Minibinder edits against a Campylobacter tetratricopeptide repeat protein

The target was a tetratricopeptide repeat protein from an uncultured Campylobacter species, possibly a single domain of it. Its site was a long, mostly helical surface, and the starting design was a 69-residue minibinder with two main helices.

Target sequence: MYYKGIAGIEQNYKEAARLLKVTCDIGDPMACNNLGIMYNNGYGVKKDITKAVSCYKYACNKNNWRGCSSLGAYNIALGNKNTAVKYYKKACELGKNDSEAQNPSNKDFWQLTCELYKKLK

Starting binder sequence: MKKFSIEEIARYFQYLFAQYETLEVLEKVVKSNSENPEENAELLKEIKKSLKSKKENTKELLKIIKESD

This is the structural model for those sequences.
Amino acid sequence: MYYKGIAGIEQNYKEAARLLKVTCDIGDPMACNNLGIMYNNGYGVKKDITKAVSCYKYACNKNNWRGCSSLGAYNIALGNKNTAVKYYKKACELGKNDSEAQNPSNKDFWQLTCELYKKLK
Amino acid sequence: MKKFSIEEIARYFQYLFAQYETLEVLEKVVKSNSENPEENAELLKEIKKSLKSKKENTKELLKIIKESD
Repeated sequence: MYYKGIAGIEQNYKEAARLLKVTCDIGDPMACNNLGIMYNNGYGVKKDITKAVSCYKYACNKNNWRGCSSLGAYNIALGNKNTAVKYYKKACELGKNDSEAQNPSNKDFWQLTCELYKKLK
Repeated sequence: MKKFSIEEIARYFQYLFAQYETLEVLEKVVKSNSENPEENAELLKEIKKSLKSKKENTKELLKIIKESD
């Protein structure tokens, strides 16, 4: 009760993580990528990088461009530049034919993924 | 030195991407929550403002990386 504002935000993060777990368990690769982000940052769940990477790998293996871009970013954080380039390349290629990636609200993120591939290769 | 390294750009992109993705999911959760509708309306307004800001920052970052070596 002390943290109504904070508790409201944290409650919404917990509900988001719960929904994403259910949806990822059904096999939705976008939900798995988003669940990975929650684990990577500790949003609504205990921060867990191992689970985050597993979620990203599942999404990328199911040809979700966001999952592949997330693995690119993870490998940059590790200093694994060559591995990051491979994932950014795959993400860029996947997004070319992906209607979600080409949606104006997402296009800049996809284009950034492609530029990261180009500058890092 | 004034130039951002590609690794710095990648880290900032990672931050923007994670924030944007998380805010999109949060928006859906808050929209489905019927409790405390006045507080939810204000929270949705702040989420939408933040989404717009992250999108604008992404456009600027895209311009920066395209002009970078």

The binder's first helix ran from the target's Leu120, past Ile76, Phe109 and Arg66, to the region around Tyr13. Its second helix lay along the target's Ser105, Asp108, Leu112, Glu115 and Lys119. All structures and changes in binding described here were computed, and none was checked by experiment. Edited residues always belong to the binder, and each design was compared with the parent sequence, meaning the best one up to that point.

The first design changed Asn33 to Leu and ranked far worse. This loop residue had only grazed the target's Asn12, yet after the edit the model could not place the binder reliably. So faint a contact does not explain the loss, though asparagine can adopt turn shapes that leucine favors less.

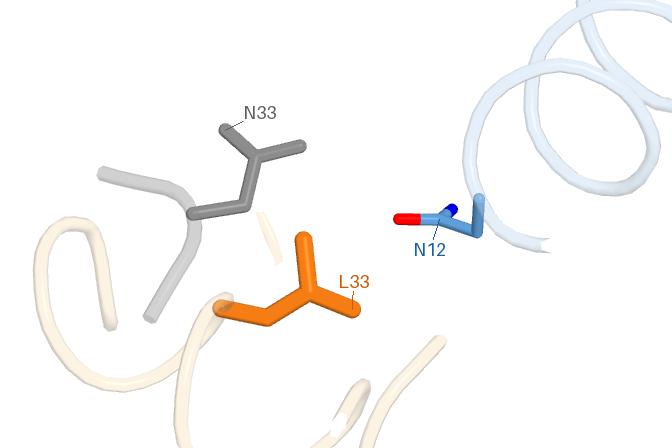
Asn33 to Leu, overlaid on the parent's pose near the target's Asn12, with the old side chain gray, the new one orange and target residues blue. These views use one predicted model apiece and draw its polar contacts as dashes; the text goes by what most predictions agree on, which may be fewer bonds.

Phe13 to Leu, in the first helix, was expected to hurt greatly. The ring had rested against the target's Phe109, Leu112 and Leu116, and leucine kept the leucines but no longer reached Phe109. This hydrophobic patch probably needed the reach and flat face of an aromatic ring.

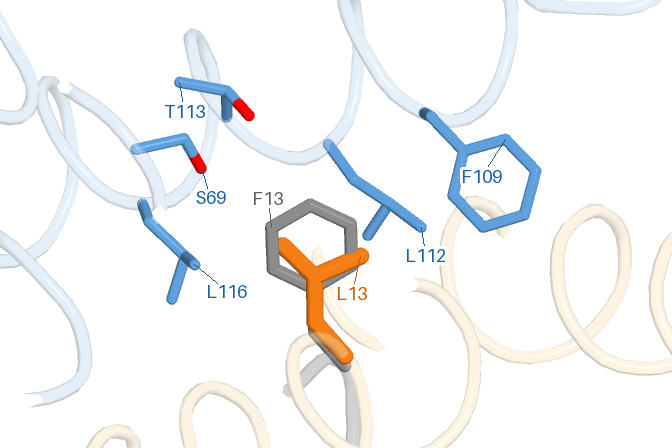
Phe13 to Leu, with the target's Ser69, Phe109, Leu112, Thr113 and Leu116.

Thr58 to Ala, in the second helix, ranked better. Threonine had touched the target's Asp108, Phe109 and Leu112, while alanine met only Phe109. However, the binder's Leu16 now reached Phe109 too, and its Tyr20 formed hydrogen bonds to the target's Asn106 and Ser105 backbone. A smaller, helix-friendly residue may have let these neighbors settle closer. The edit entered the parent sequence.

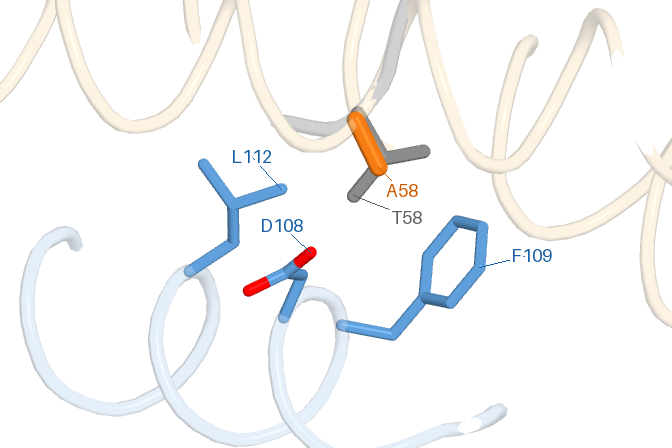
Thr58 to Ala, with the target's Asp108, Phe109 and Leu112.

With Lys55 to Arg, the binder was more likely to bind, by the model, and this edit was also kept. Both side chains lay against the target's Ser105 from the second helix, so the contacts did not reveal the source of the gain.

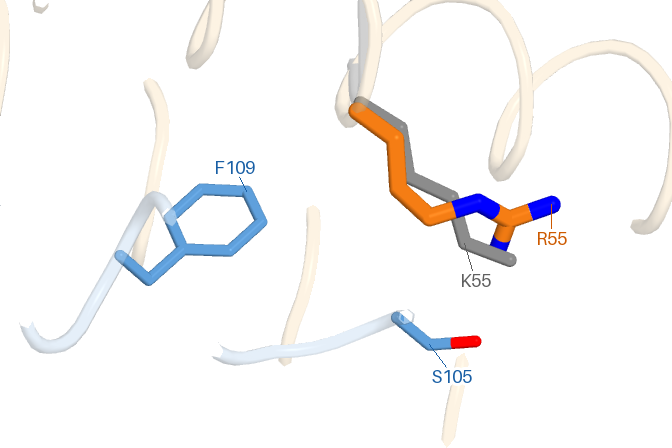
Lys55 to Arg, with the target's Ser105 and Phe109.

A design combining Phe13 to Asn, Tyr20 to Leu and Lys54 to Ile ranked worse. Asn13 lost the target's Phe109 and put a polar group against Leu112 and Leu116. The binder's Leu20 still touched Phe109 but lacked tyrosine's hydrogen bonds to Ser105 and Asn106, while position 54 remained marginal. Either aromatic loss could have contributed.

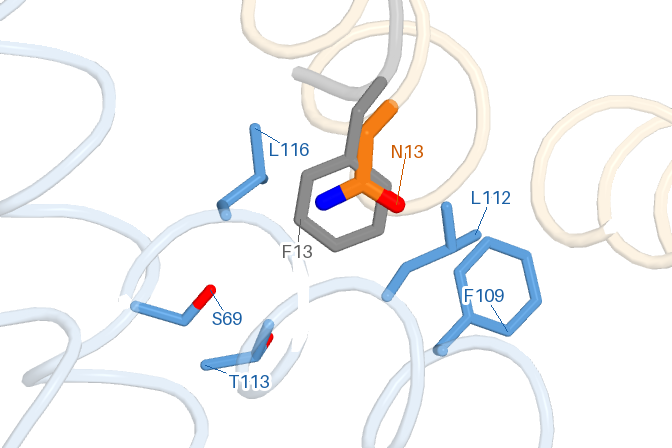
Phe13 to Asn, with the target's Ser69, Phe109, Leu112, Thr113 and Leu116.

Together, Phe17 to Leu, Arg55 to Gly and Lys66 to Ile were expected to hurt badly. In the first helix, Phe17 had spanned the target's Trp65, Arg66 and Phe109, of which leucine retained only Phe109. Gly55 gave up the target's Ser105 and may have loosened its own helix, while Ile66 stayed against the target's Glu115 without a complementary charge. The damage could not be assigned to any one edit.

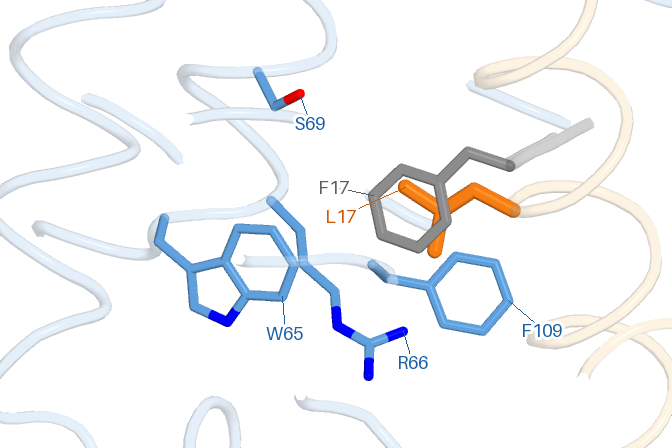
Phe17 to Leu, with the target's Trp65, Arg66, Ser69 and Phe109.

The combination of Arg11 to Leu, Glu21 to Ser and Ile65 to Leu ranked better. Arg11 had hardly reached the target's Ile76, whereas leucine lay against both Ile76 and Ala77. Ser21 replaced a salt bridge to the target's Arg66 with a hydrogen bond and gave up contacts with the target's Asn33 and Ile37. Leu65 added the target's Leu112 to its contacts with Glu115, Leu116 and Lys119. Better nonpolar coverage was a plausible cause, although no edit was isolated. All three joined the parent sequence.

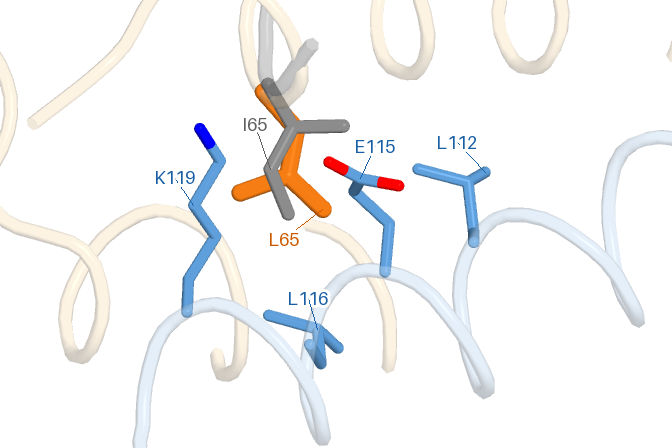
Ile65 to Leu, with the target's Leu112, Glu115, Leu116 and Lys119.

Changing Phe13 to Leu, Phe17 to Trp and Leu62 to Met made binding less likely, by the model. Leu13 again fell short of the target's Phe109. Trp17 preserved the contacts with the target's Trp65, Arg66 and Phe109, and Met62 extended from Gln111 and Leu112 to Glu115. Given its earlier result alone, the edit at position 13 was the likeliest culprit, leaving the value of the others open.

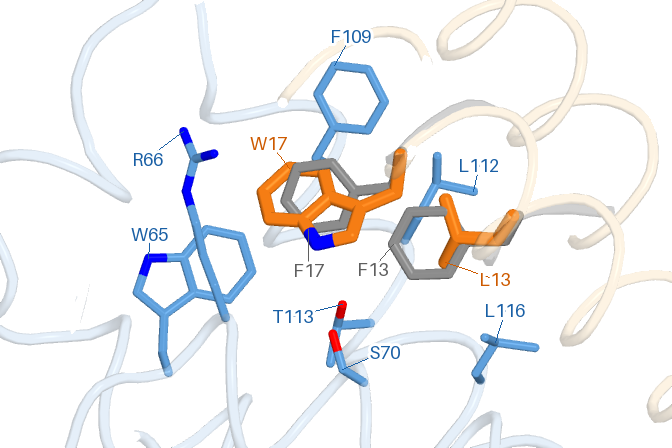
Phe17 to Trp and Phe13 to Leu, with the target's Trp65, Arg66, Ser70, Phe109, Leu112, Thr113 and Leu116.

Ala10 to Pro ranked worse. Proline still touched the target's Ile76 and Leu116, but the binder's Glu7 lost Ile76, its Leu65 lost Leu112, and its Lys66 lost a backbone hydrogen bond to Lys119. Proline cannot donate a helical hydrogen bond, so it may have distorted the first helix at a close-fitting spot.

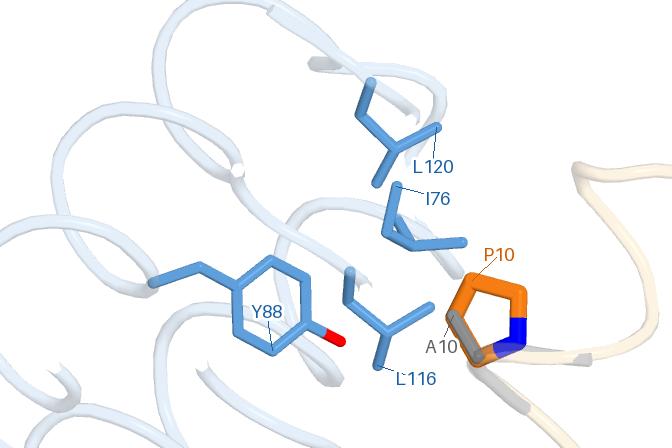
Ala10 to Pro, with the target's Ile76, Tyr88, Leu116 and Leu120.

Arg55 to Gln was expected to make little difference, and the parent kept arginine. Glutamine maintained the contact with the target's Ser105. A positive charge therefore seemed unnecessary here, and why both long polar residues served well remained unclear, given that arginine had outranked lysine.

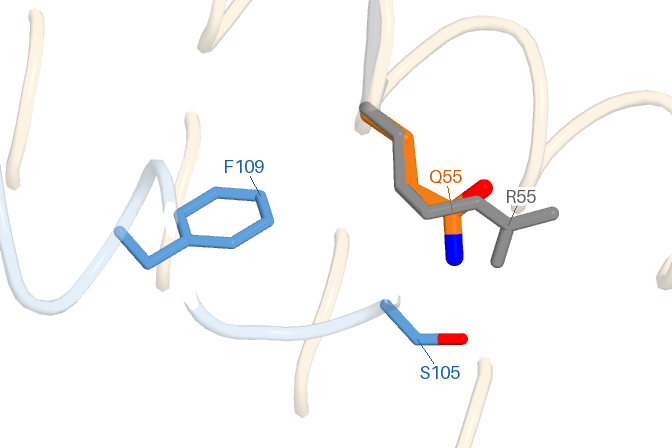
Arg55 to Gln, with the target's Ser105 and Phe109.

Leu43 to Val ranked about level with the parent and was not adopted. This second-helix residue exchanged a glancing approach to the target's Asn12 for contact with Tyr3, apparently too peripheral to matter.

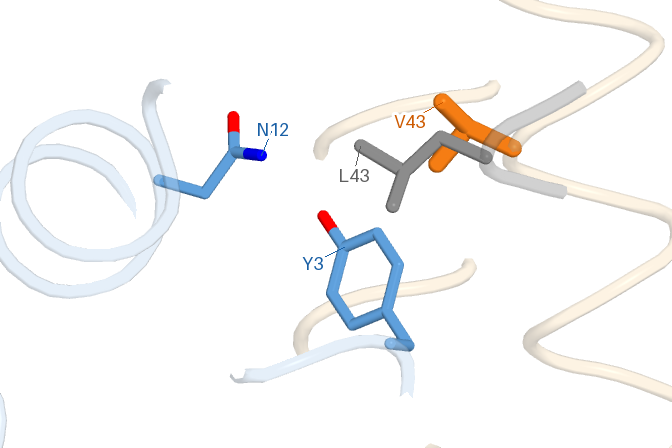
Leu43 to Val, with the target's Tyr3 and Asn12.

After Leu11 to Gln, the binder was about as likely to bind, by the model, so leucine stayed. Glutamine still lay against the target's Ile76 and Ala77 and added a hydrogen bond to the Ala73 backbone. Covering this spot evidently did not require a purely hydrophobic side chain.

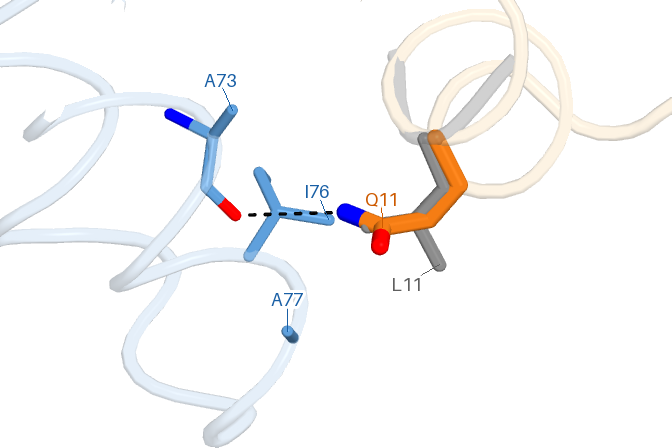
Leu11 to Gln, with the target's Ala73, Ile76 and Ala77.

A design carrying Ala10 to Phe, Phe17 to Met and Leu65 to Arg ranked far worse. No dependable binding arrangement emerged, so its contacts could not be read. Judging from the parent, Phe10 may have crowded the target's Ile76 and Leu116, Met17 removed a ring beside the target's Trp65 and Phe109, and Arg65 brought positive charge toward the target's Leu116 and Lys119.

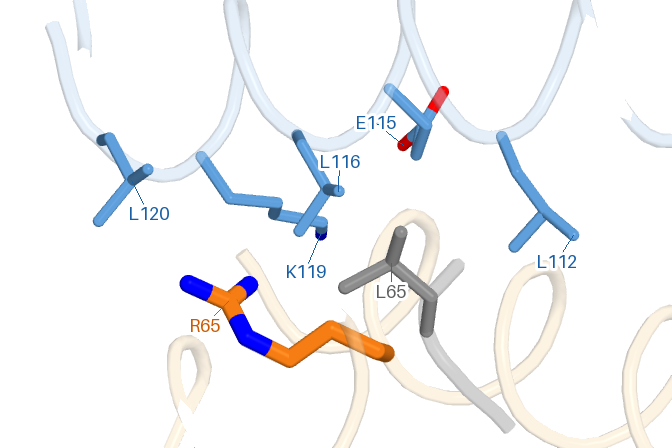
Leu65 to Arg, overlaid on the parent's pose, with the target's Leu112, Glu115, Leu116, Lys119 and Leu120.

On its own, Ala10 to Lys was expected to hurt severely. Lysine kept the target's Ile76 but touched Leu120 instead of Leu116. Meanwhile the binder's Ile6 lost Leu120, and its Glu7 and Leu11 lost Ile76. A long, charged side chain in this nonpolar space probably pushed the helix away.

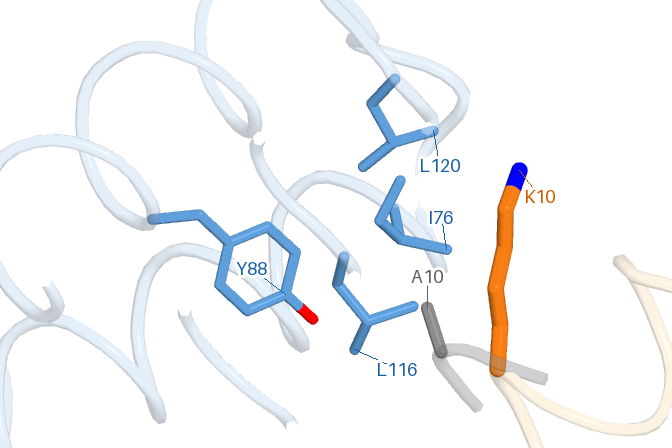
Ala10 to Lys, with the target's Ile76, Tyr88, Leu116 and Leu120.

Ala10 to Tyr, made with Leu16 to Ile and Leu62 to Phe, left the binder much less likely to bind, by the model. Tyrosine reached the target's Ile76, Tyr88, Leu116 and Leu120 and hydrogen-bonded to the Leu116 backbone. Ile16 kept the target's Phe109, and Phe62 added Glu115. Yet the binder's Ile6, Glu7 and Leu11 lost the same contacts as with Lys10. This suggested that bulk at position 10 displaced its neighbors, though the other edits may have shared the blame.

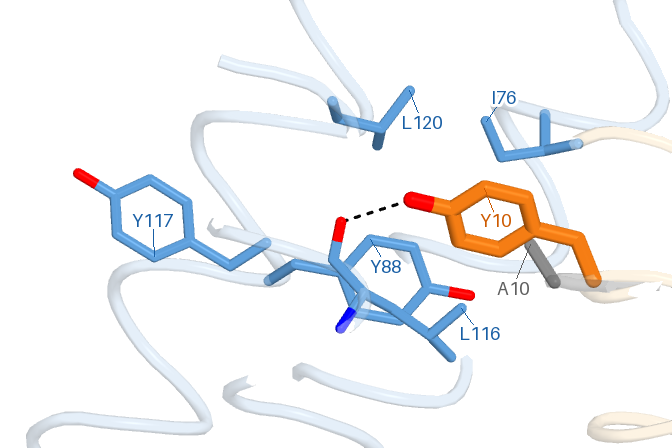
Ala10 to Tyr, with the target's Ile76, Tyr88, Leu116, Tyr117 and Leu120.

Leu43 to Phe left the ranking essentially unchanged and was not kept. The ring found the target's Ile9 in place of the faint Asn12 contact. As with valine, a new contact at this edge brought no predicted benefit.

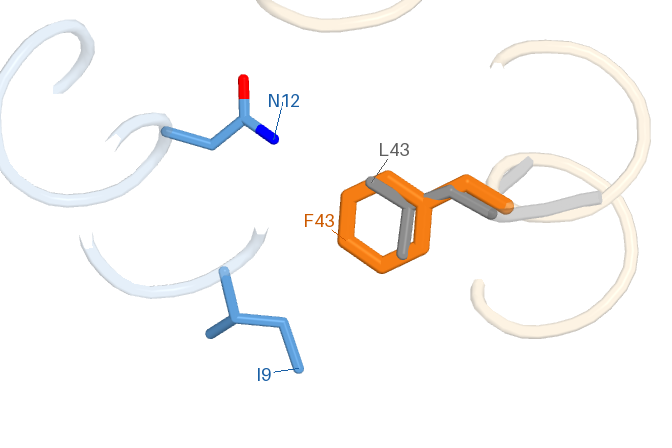
Leu43 to Phe, with the target's Ile9 and Asn12.

Ile6 to Tyr was expected neither to help nor to hurt, and isoleucine remained. Both residues lay against the target's Lys119 and Leu120. This position, near the start of the first helix, apparently had room for a ring but gained nothing from it.

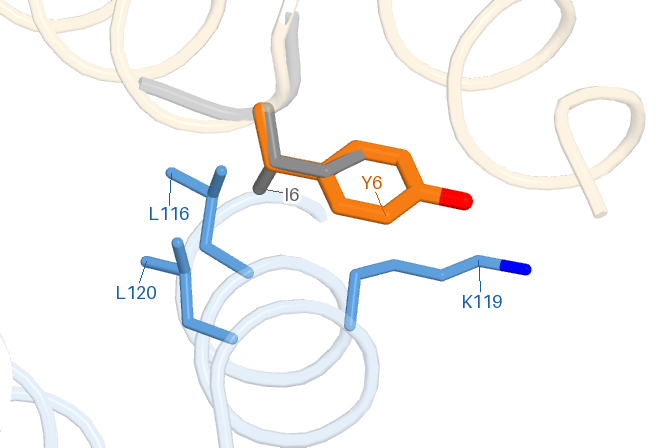
Ile6 to Tyr, with the target's Leu116, Lys119 and Leu120.

Glu24 to Gln ranked much like the parent and was not carried forward. Glutamate had formed a salt bridge with the target's Arg66 while sitting near the like-charged Glu100. Glutamine removed both charge interactions and hydrogen-bonded to the target's Arg66 and Asn106, while the binder's Tyr20 lost its own bond to Asn106. These gains and losses may have canceled.

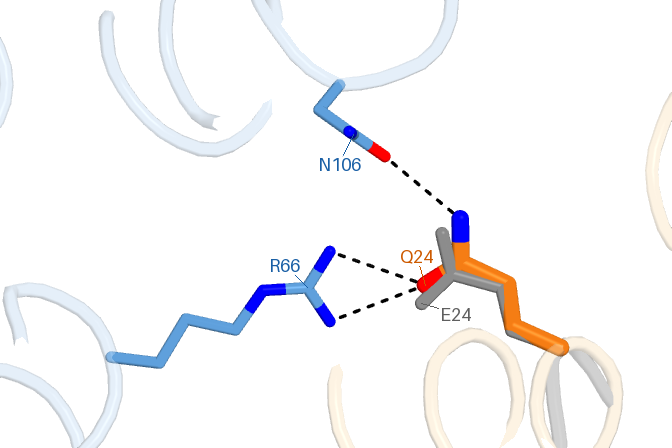
Glu24 to Gln, with the target's Arg66 and Asn106.

The best design overall carried Arg11 to Leu, Glu21 to Ser, Lys55 to Arg, Thr58 to Ala and Ile65 to Leu. It ranked far better than the start, and its interface was predicted with confidence.

Final binder sequence: MKKFSIEEIALYFQYLFAQYSTLEVLEKVVKSNSENPEENAELLKEIKKSLKSKRENAKELLKILKESD

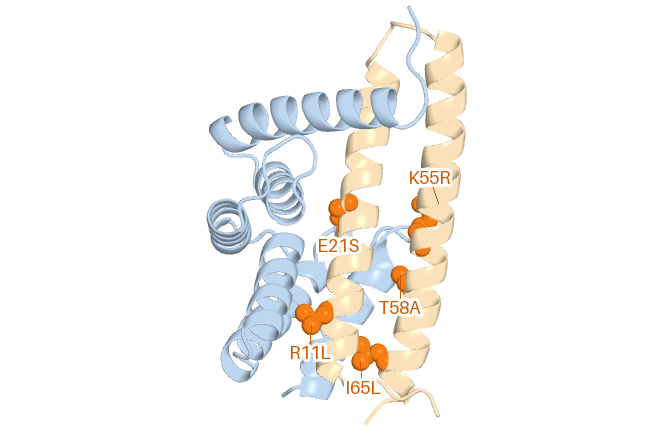
The whole final complex, with the target pale blue, the binder pale orange and the side chains that differ from the start as orange spheres.

The predictions favored a binder that covered the target's Phe109, Leu112 and Leu116 closely. Phe13 had the clearest support, joined by aromatic residues at 17 and 20 whose edits were tested only in combination. Alanine was preferred at 10, against the target's Ile76 and Leu116, and at 58, against Phe109. Leucines at 61, 62 and 65 lined the target's Leu112, while the binder's Thr22, Val25, Leu26 and Val29 covered the far end of the site without being varied. Polar positions were more forgiving: the model accepted Arg or Gln at 55 and Glu or Gln at 24, with Ser21 also facing the target's Arg66. Position 11 took Leu or Gln, and 6 and 43 tolerated the substitutions tried. The predictions argued against proline or large residues at 10, loss of the ring at 13, and leucine in place of the binder's loop Asn33.